# Minibinder variants against a nucleoid-associated protein

The target was a nucleoid-associated protein from the Patescibacteria group.

Target sequence: MFSKLKQFKDMKDQAKHMEAELATVISEGEAAWGKVKVTVNGNRDMVGCIIDPSMTSDLSKLQEALCEAHKDAIKKMQFKLAKKVQEMGGLDMLKNLGG

Starting binder sequence: SSNLSEEEKAEAYRAMEDLADEMERDNAAAQREIRRLAREMLRAMRAAEGGSEEEIREFERAKMALFLAIVDSEQLMVLYSRQLKKYDDMLNN

Structure prediction before any mutation:
Amino acid sequence: MFSKLKQFKDMKDQAKHMEAELATVISEGEAAWGKVKVTVNGNRDMVGCIIDPSMTSDLSKLQEALCEAHKDAIKKMQFKLAKKVQEMGGLDMLKNLGG
Amino acid sequence: SSNLSEEEKAEAYRAMEDLADEMERDNAAAQREIRRLAREMLRAMRAAEGGSEEEIREFERAKMALFLAIVDSEQLMVLYSRQLKKYDDMLNN
């Protein structure tokens, strides 16, 4: 029971650096020809949303555009992070897995 | 968050233990998948030494798949860490 609590605290501490690093990475997705823009960070938090006022006349279209813009933002974020991980430590990971 | 009964504290500790077990299972599964993708990438890299366009594209796809899985794993661990922090804050306030 208490060893599990220590394990939780150790895991939290190990993840703290990753969370801080991921929070610094930003990506913007868009939909509706740029009228809807969503910004996410590396932890997949939505940190910005910009909607052109012309989108407010049709709620269904706005909802679809928000989903598309968020999906676009996440896609761009994942590729940006994958390249960053590759540049920072991909060679070391290959050495560890290849033995 | 500050006025938990002993029963509520016990439930929170059980929830934390269950969450840590889930985190361990998901991390183990993620590491197995990463090892599998790394082996596939290395095989594709050796095949691409022959220089065909298809073999080079397959290597690039395998490499991207590996690093995307690493990113997914890191993001998942942060998500679990946030959930554990929620319970830790409840129990210490």

Every structure and binding outcome described here was computed, not measured.

## Candidate 1: V71Y

Binder V71, in helix 2, rested against target L81 and A82. In this binder, V71Y was predicted to reduce binding sharply. No reliable complex emerged, probably because tyrosine was too large for the space valine filled. The starting design remained the template, the best design so far.

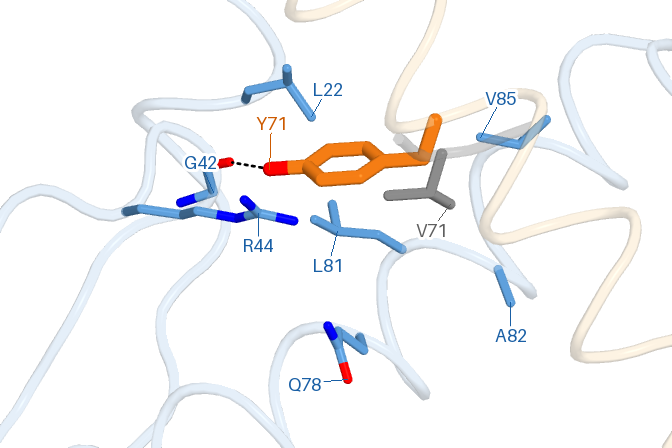
V71Y, with the old side chain in gray, the new one in orange and target residues, including L81 and A82, in blue. Each close-up shows one of several predicted models, with close polar atoms joined by dashes; the description keeps to bonds found in a majority of the models.

## Candidate 2: E17W

Binder E17, in helix 1, only grazed target M1. On this prediction, E17W left binding about the same, and it was not kept. Tryptophan lay against target M1 and K4, but contact so near the chain end may have been too exposed to matter.

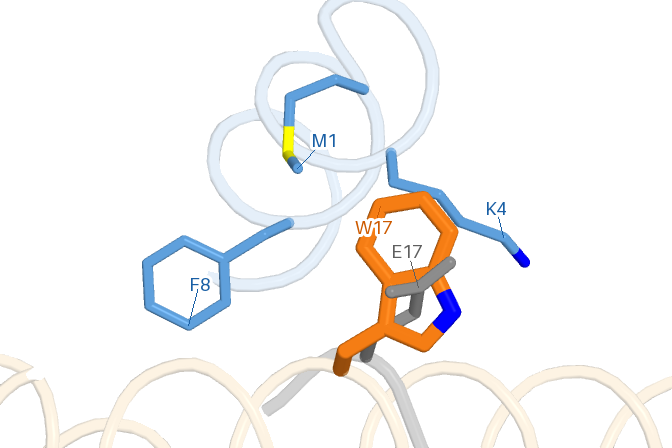
E17W beside target M1, K4 and F8.

## Candidate 3: V78H

Binder V78, in helix 2, sat against target M18 and E19. Grafting V78H onto the template greatly loosened its predicted grip, so valine stayed. The candidate could not be placed with confidence, suggesting that a larger, polar ring fitted poorly against this target helix.

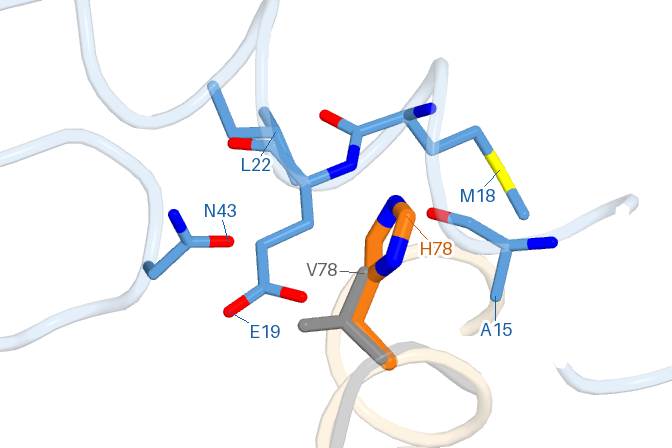
V78H, overlaid on the template's pose, with target A15, M18, E19, L22 and N43.

## Candidate 4: K63D

Binder K63, in helix 2, leaned on target Q86. The computed verdict on K63D was a large loss, and lysine was retained. The binding mode became uncertain. Shortening the side chain and reversing its charge may both have mattered, but the Q86 contact alone did not explain so large an effect.

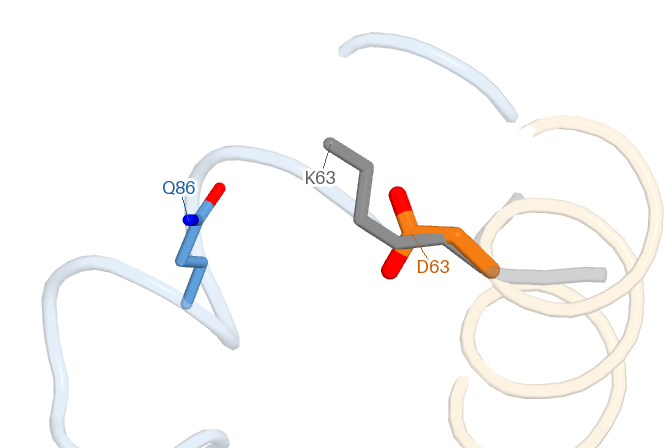
K63D next to target Q86.

## Candidate 5: Q75L

Binder Q75, in helix 2, hydrogen-bonded to the target's G42 backbone, R44 and Q78, and also packed against R44. In this binder, Q75L was predicted to weaken binding severely and was discarded. No dependable pose was found. Leucine's side chain cannot form hydrogen bonds, so it presumably left these polar groups without a partner.

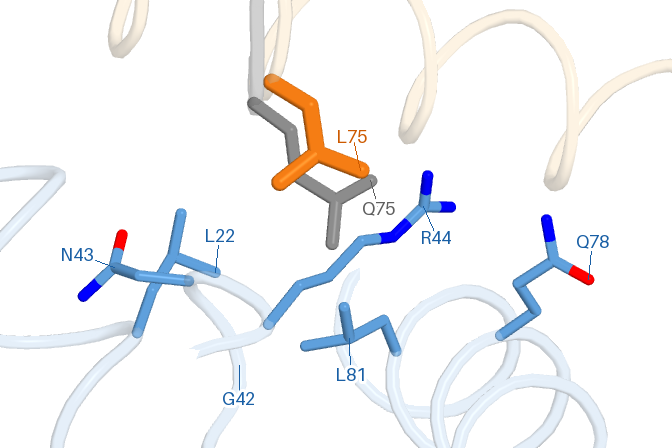
Q75L among target G42, N43, R44 and Q78.

## Candidate 6: L66F

Binder L66, in helix 2, made only marginal contact with target L94. On this prediction, L66F made binding stronger, and the candidate became the template. Phenylalanine packed against target M93, its ring probably reaching a hydrophobic surface that leucine had been too short to cover.

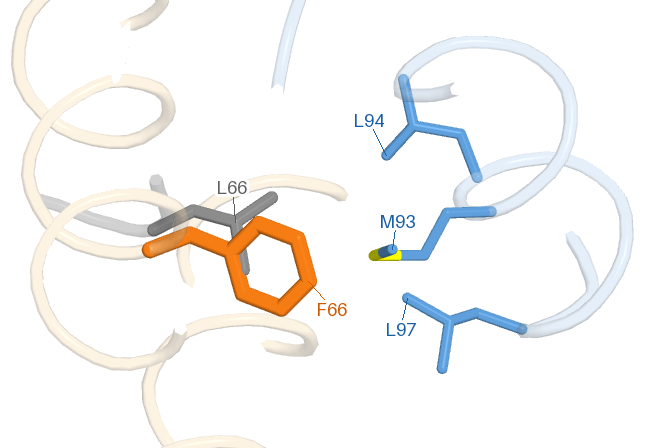
L66F with target M93, L94 and L97.

## Candidate 7: D21Q

In the new template, binder D21 in helix 1 just brushed target K4. Grafting on D21Q left the modelled grip essentially unchanged, and aspartate stayed. Glutamine touched K4 just as lightly, suggesting that the charge here contributed little.

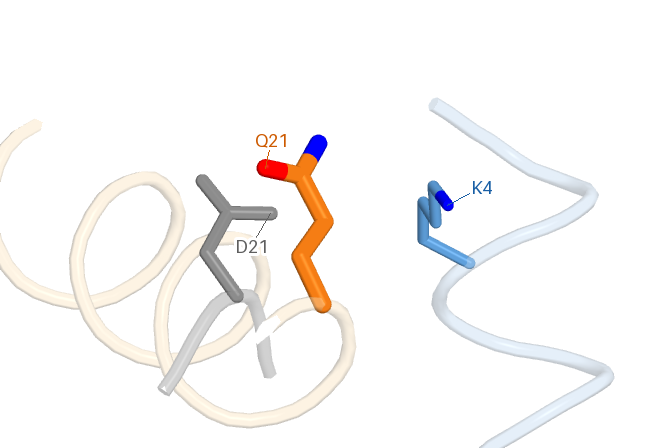
D21Q beside target K4.

## Candidate 8: F67Y

Binder F67, in helix 2, lay across target A82, V85 and Q86. The computed verdict on F67Y was neutral, and the template stood. Tyrosine held those contacts and also reached target G90. The aromatic ring common to both residues probably did most of the work.

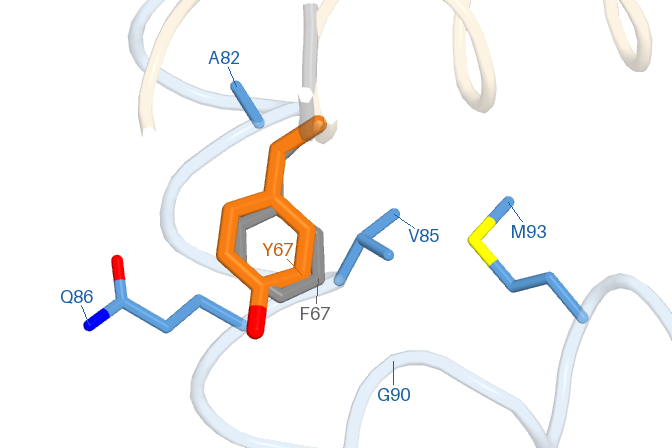
F67Y with target A82, V85, Q86 and G90.

## Candidate 9: E74H

Binder E74, in helix 2, rested on target M18. In this binder, E74H did not appreciably alter predicted binding and was set aside. Histidine kept the contact, and binder M77 also met M18. The target methionine apparently accepted either neighbor, with no need for a negative charge.

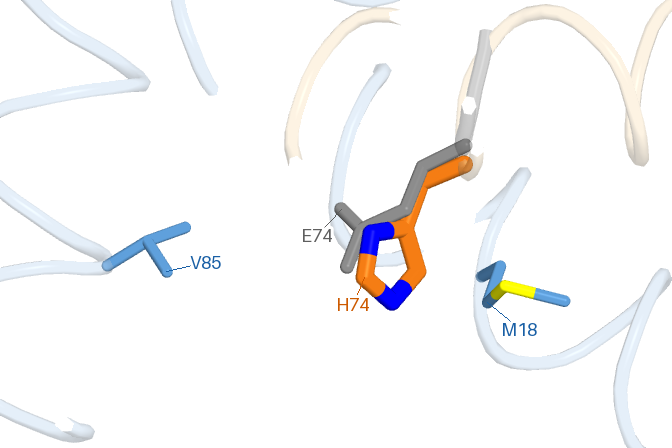
E74H near target M18 and V85.

## Candidate 10: A20I and V78M

Binder A20, in helix 1, contacted target F8, while binder V78, in helix 2, contacted target M18 and E19. On this prediction, A20I with V78M made binding far weaker, and neither was kept. No convincing complex formed. Both replacements enlarged small interface residues, so crowding was a plausible cause, as with V78H, though their effects could not be separated.

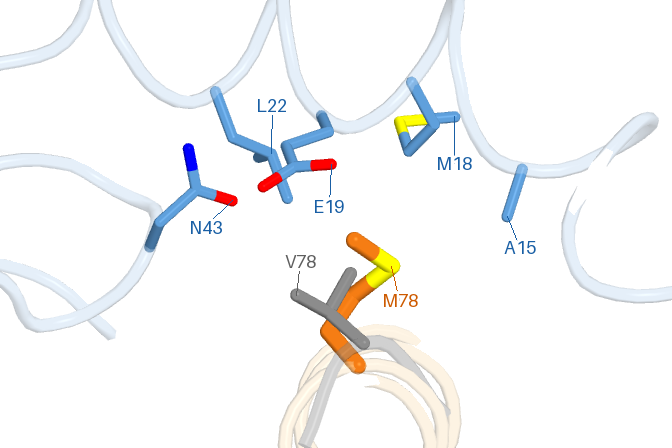
V78M with target A15, M18, E19, L22 and N43.

## Candidate 11: L84M

Binder L84, in helix 2, packed against target F8. Grafting L84M onto the template left its predicted hold much as before, so leucine remained. Methionine met the same ring, and the two similarly sized hydrophobic side chains appeared interchangeable.

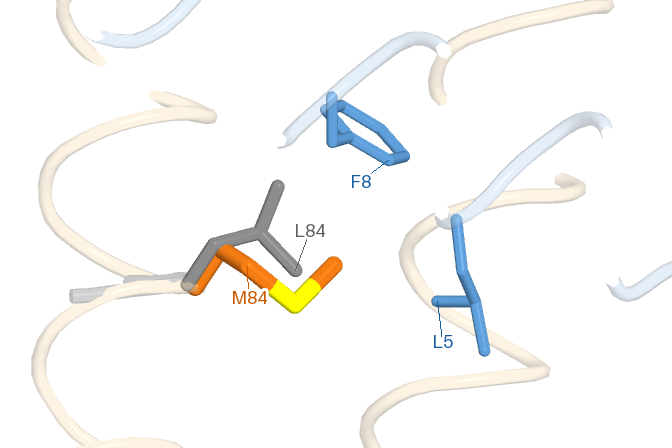
L84M beside target L5 and F8.

## Candidate 12: D72M

Binder D72, in helix 2, formed a salt bridge with target R44 and a hydrogen bond with target Q78. The computed verdict on D72M was a heavy loss, and aspartate was retained. The candidate had no well-defined position on the target. Methionine could reproduce neither interaction, which suggested, as Q75L had, that this patch needed polar partners.

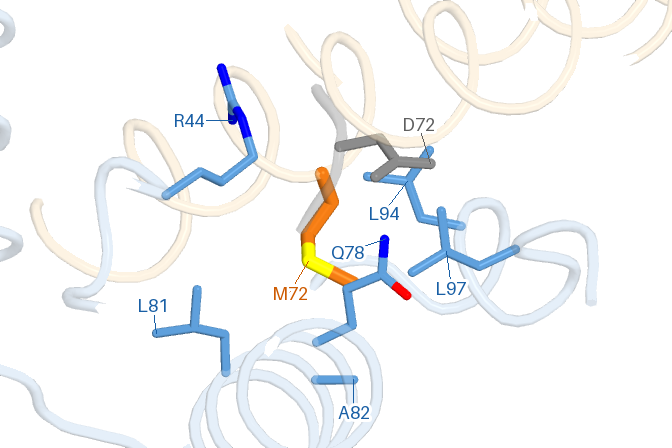
D72M with target R44, Q78, L81 and A82.

## Candidate 13: L42V

Binder L42, in helix 1, had no consistent contact with the target. In this binder, L42V made little difference to predicted binding and was not carried forward. Valine also lacked a stable partner, which probably explained the indifference. Elsewhere, binder E17 settled against target M1 without evident benefit.

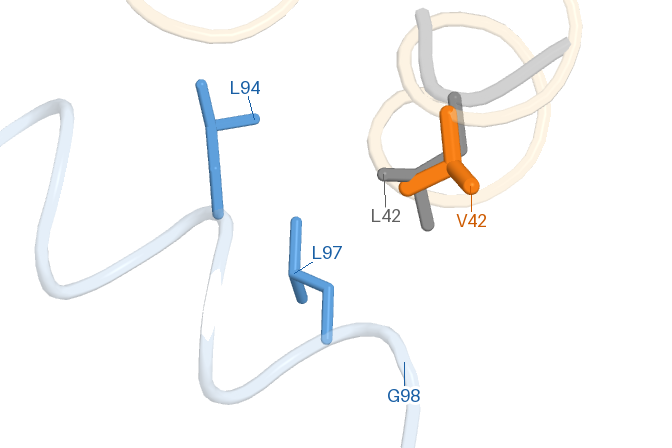
L42V with target L94, L97 and G98.

## Candidate 14: L68Y and K85D

In helix 2, binder L68 lay against target Q78, F79 and A82, whereas binder K85 made no lasting target contact. On this prediction, L68Y with K85D strengthened binding, and both entered the template.

Tyrosine kept leucine's partners, D85 formed salt bridges with target K12 and K16, and binder I70 gained contact with target V85. An acid facing these lysines offered a likely explanation, but the broader ring at position 68 may also have helped, and neither replacement was tested alone.

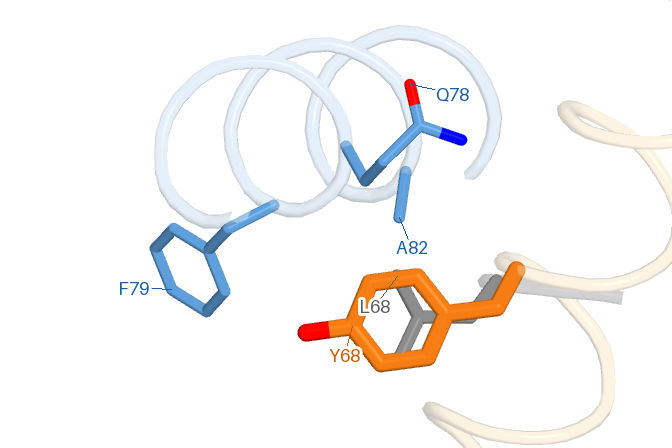
L68Y beside target Q78, F79 and A82.

## Candidate 15: M23Y

Binder M23, in helix 1, touched target M11. Grafting M23Y onto the template improved its predicted grip, and the replacement was kept.

Tyrosine still lay against M11, perhaps offering it a flatter, more rigid surface. Elsewhere, binder M41 and L42 met target L94 and binder F67 reached target G90, while binder D72 lost its salt bridge to target R44. The gain may therefore have reflected a wider adjustment of the interface.

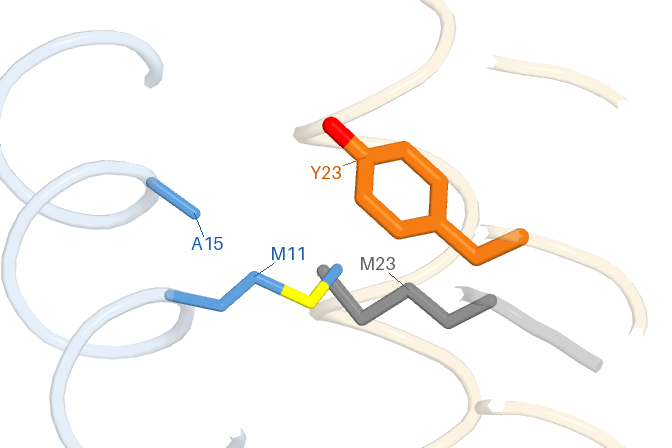
M23Y near target M11 and A15.

## Candidate 16: M41A

Binder M41, in helix 1, rested on target L94. The computed verdict on M41A was a gain, and this candidate became the template.

Alanine still touched L94. Binder R39 and L42 now met target G98, and binder M45 met target K95. In exchange, binder L42, K63 and M64 lost contact with target L94, Q86 and K83, respectively. The smaller side chain may have let the target's C-terminal helix settle more closely along binder helix 1.

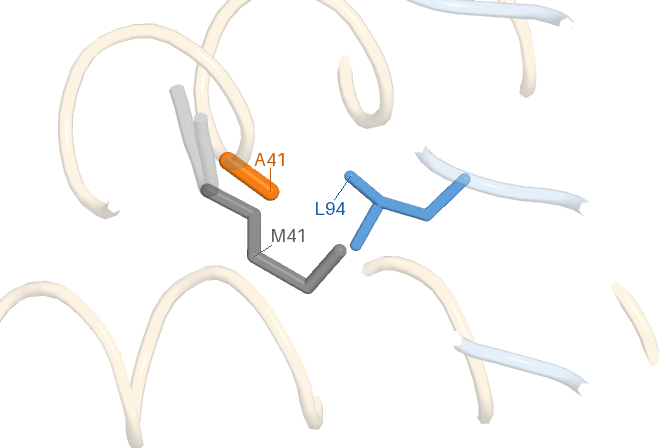
M41A next to target L94.

## The combination of M23Y, M41A, L66F, L68Y and K85D

Candidate 16, carrying these five replacements, was the best design overall. Its predicted binding was far better than that of the starting design, and its interface was modelled with confidence.

Final binder sequence: SSNLSEEEKAEAYRAMEDLADEYERDNAAAQREIRRLAREALRAMRAAEGGSEEEIREFERAKMAFFYAIVDSEQLMVLYSRQLDKYDDMLNN

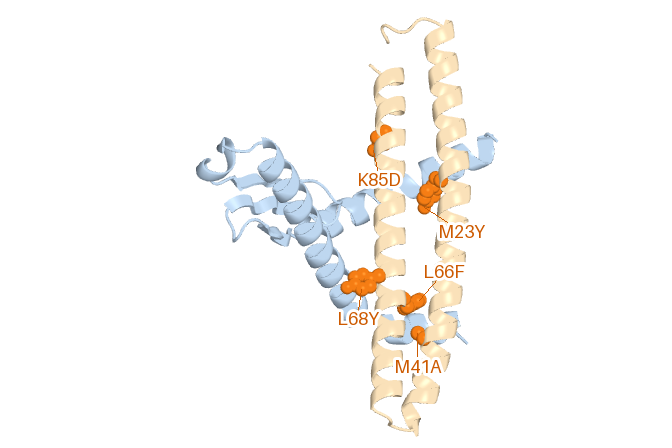
The final complex, with the target in pale blue, the binder in pale orange and side chains that differ from the start as orange spheres.

## What the predictions favored

At the center of binder helix 2, the predictions favored compact hydrophobic residues beside polar ones: V71 against target L81, V78 against target M18 and E19, and D72 and Q75 hydrogen-bonding to the target patch of G42, R44 and Q78. Farther along, binder R82 paired with target E19 and D45, and binder D85 and D88 supplied acids for the target's cluster of K9, K12 and K16.

Aromatic side chains suited the flanking surfaces: binder F66 on target M93, L94 and L97, phenylalanine or tyrosine at binder position 67 on target A82, V85 and Q86, and binder Y23 on target F8 and M11. Binder Y68, on target F79, was supported only jointly with D85. Alanine was preferred to methionine at binder position 41, opposite target L94, while positions 17, 21, 42, 74 and 84 tolerated the replacements tried.

The binder changes to avoid, on these predictions, were a bulky ring at 71 or 78, enlarging 20 and 78 together, hydrophobic replacement of D72 or Q75, and aspartate in place of K63.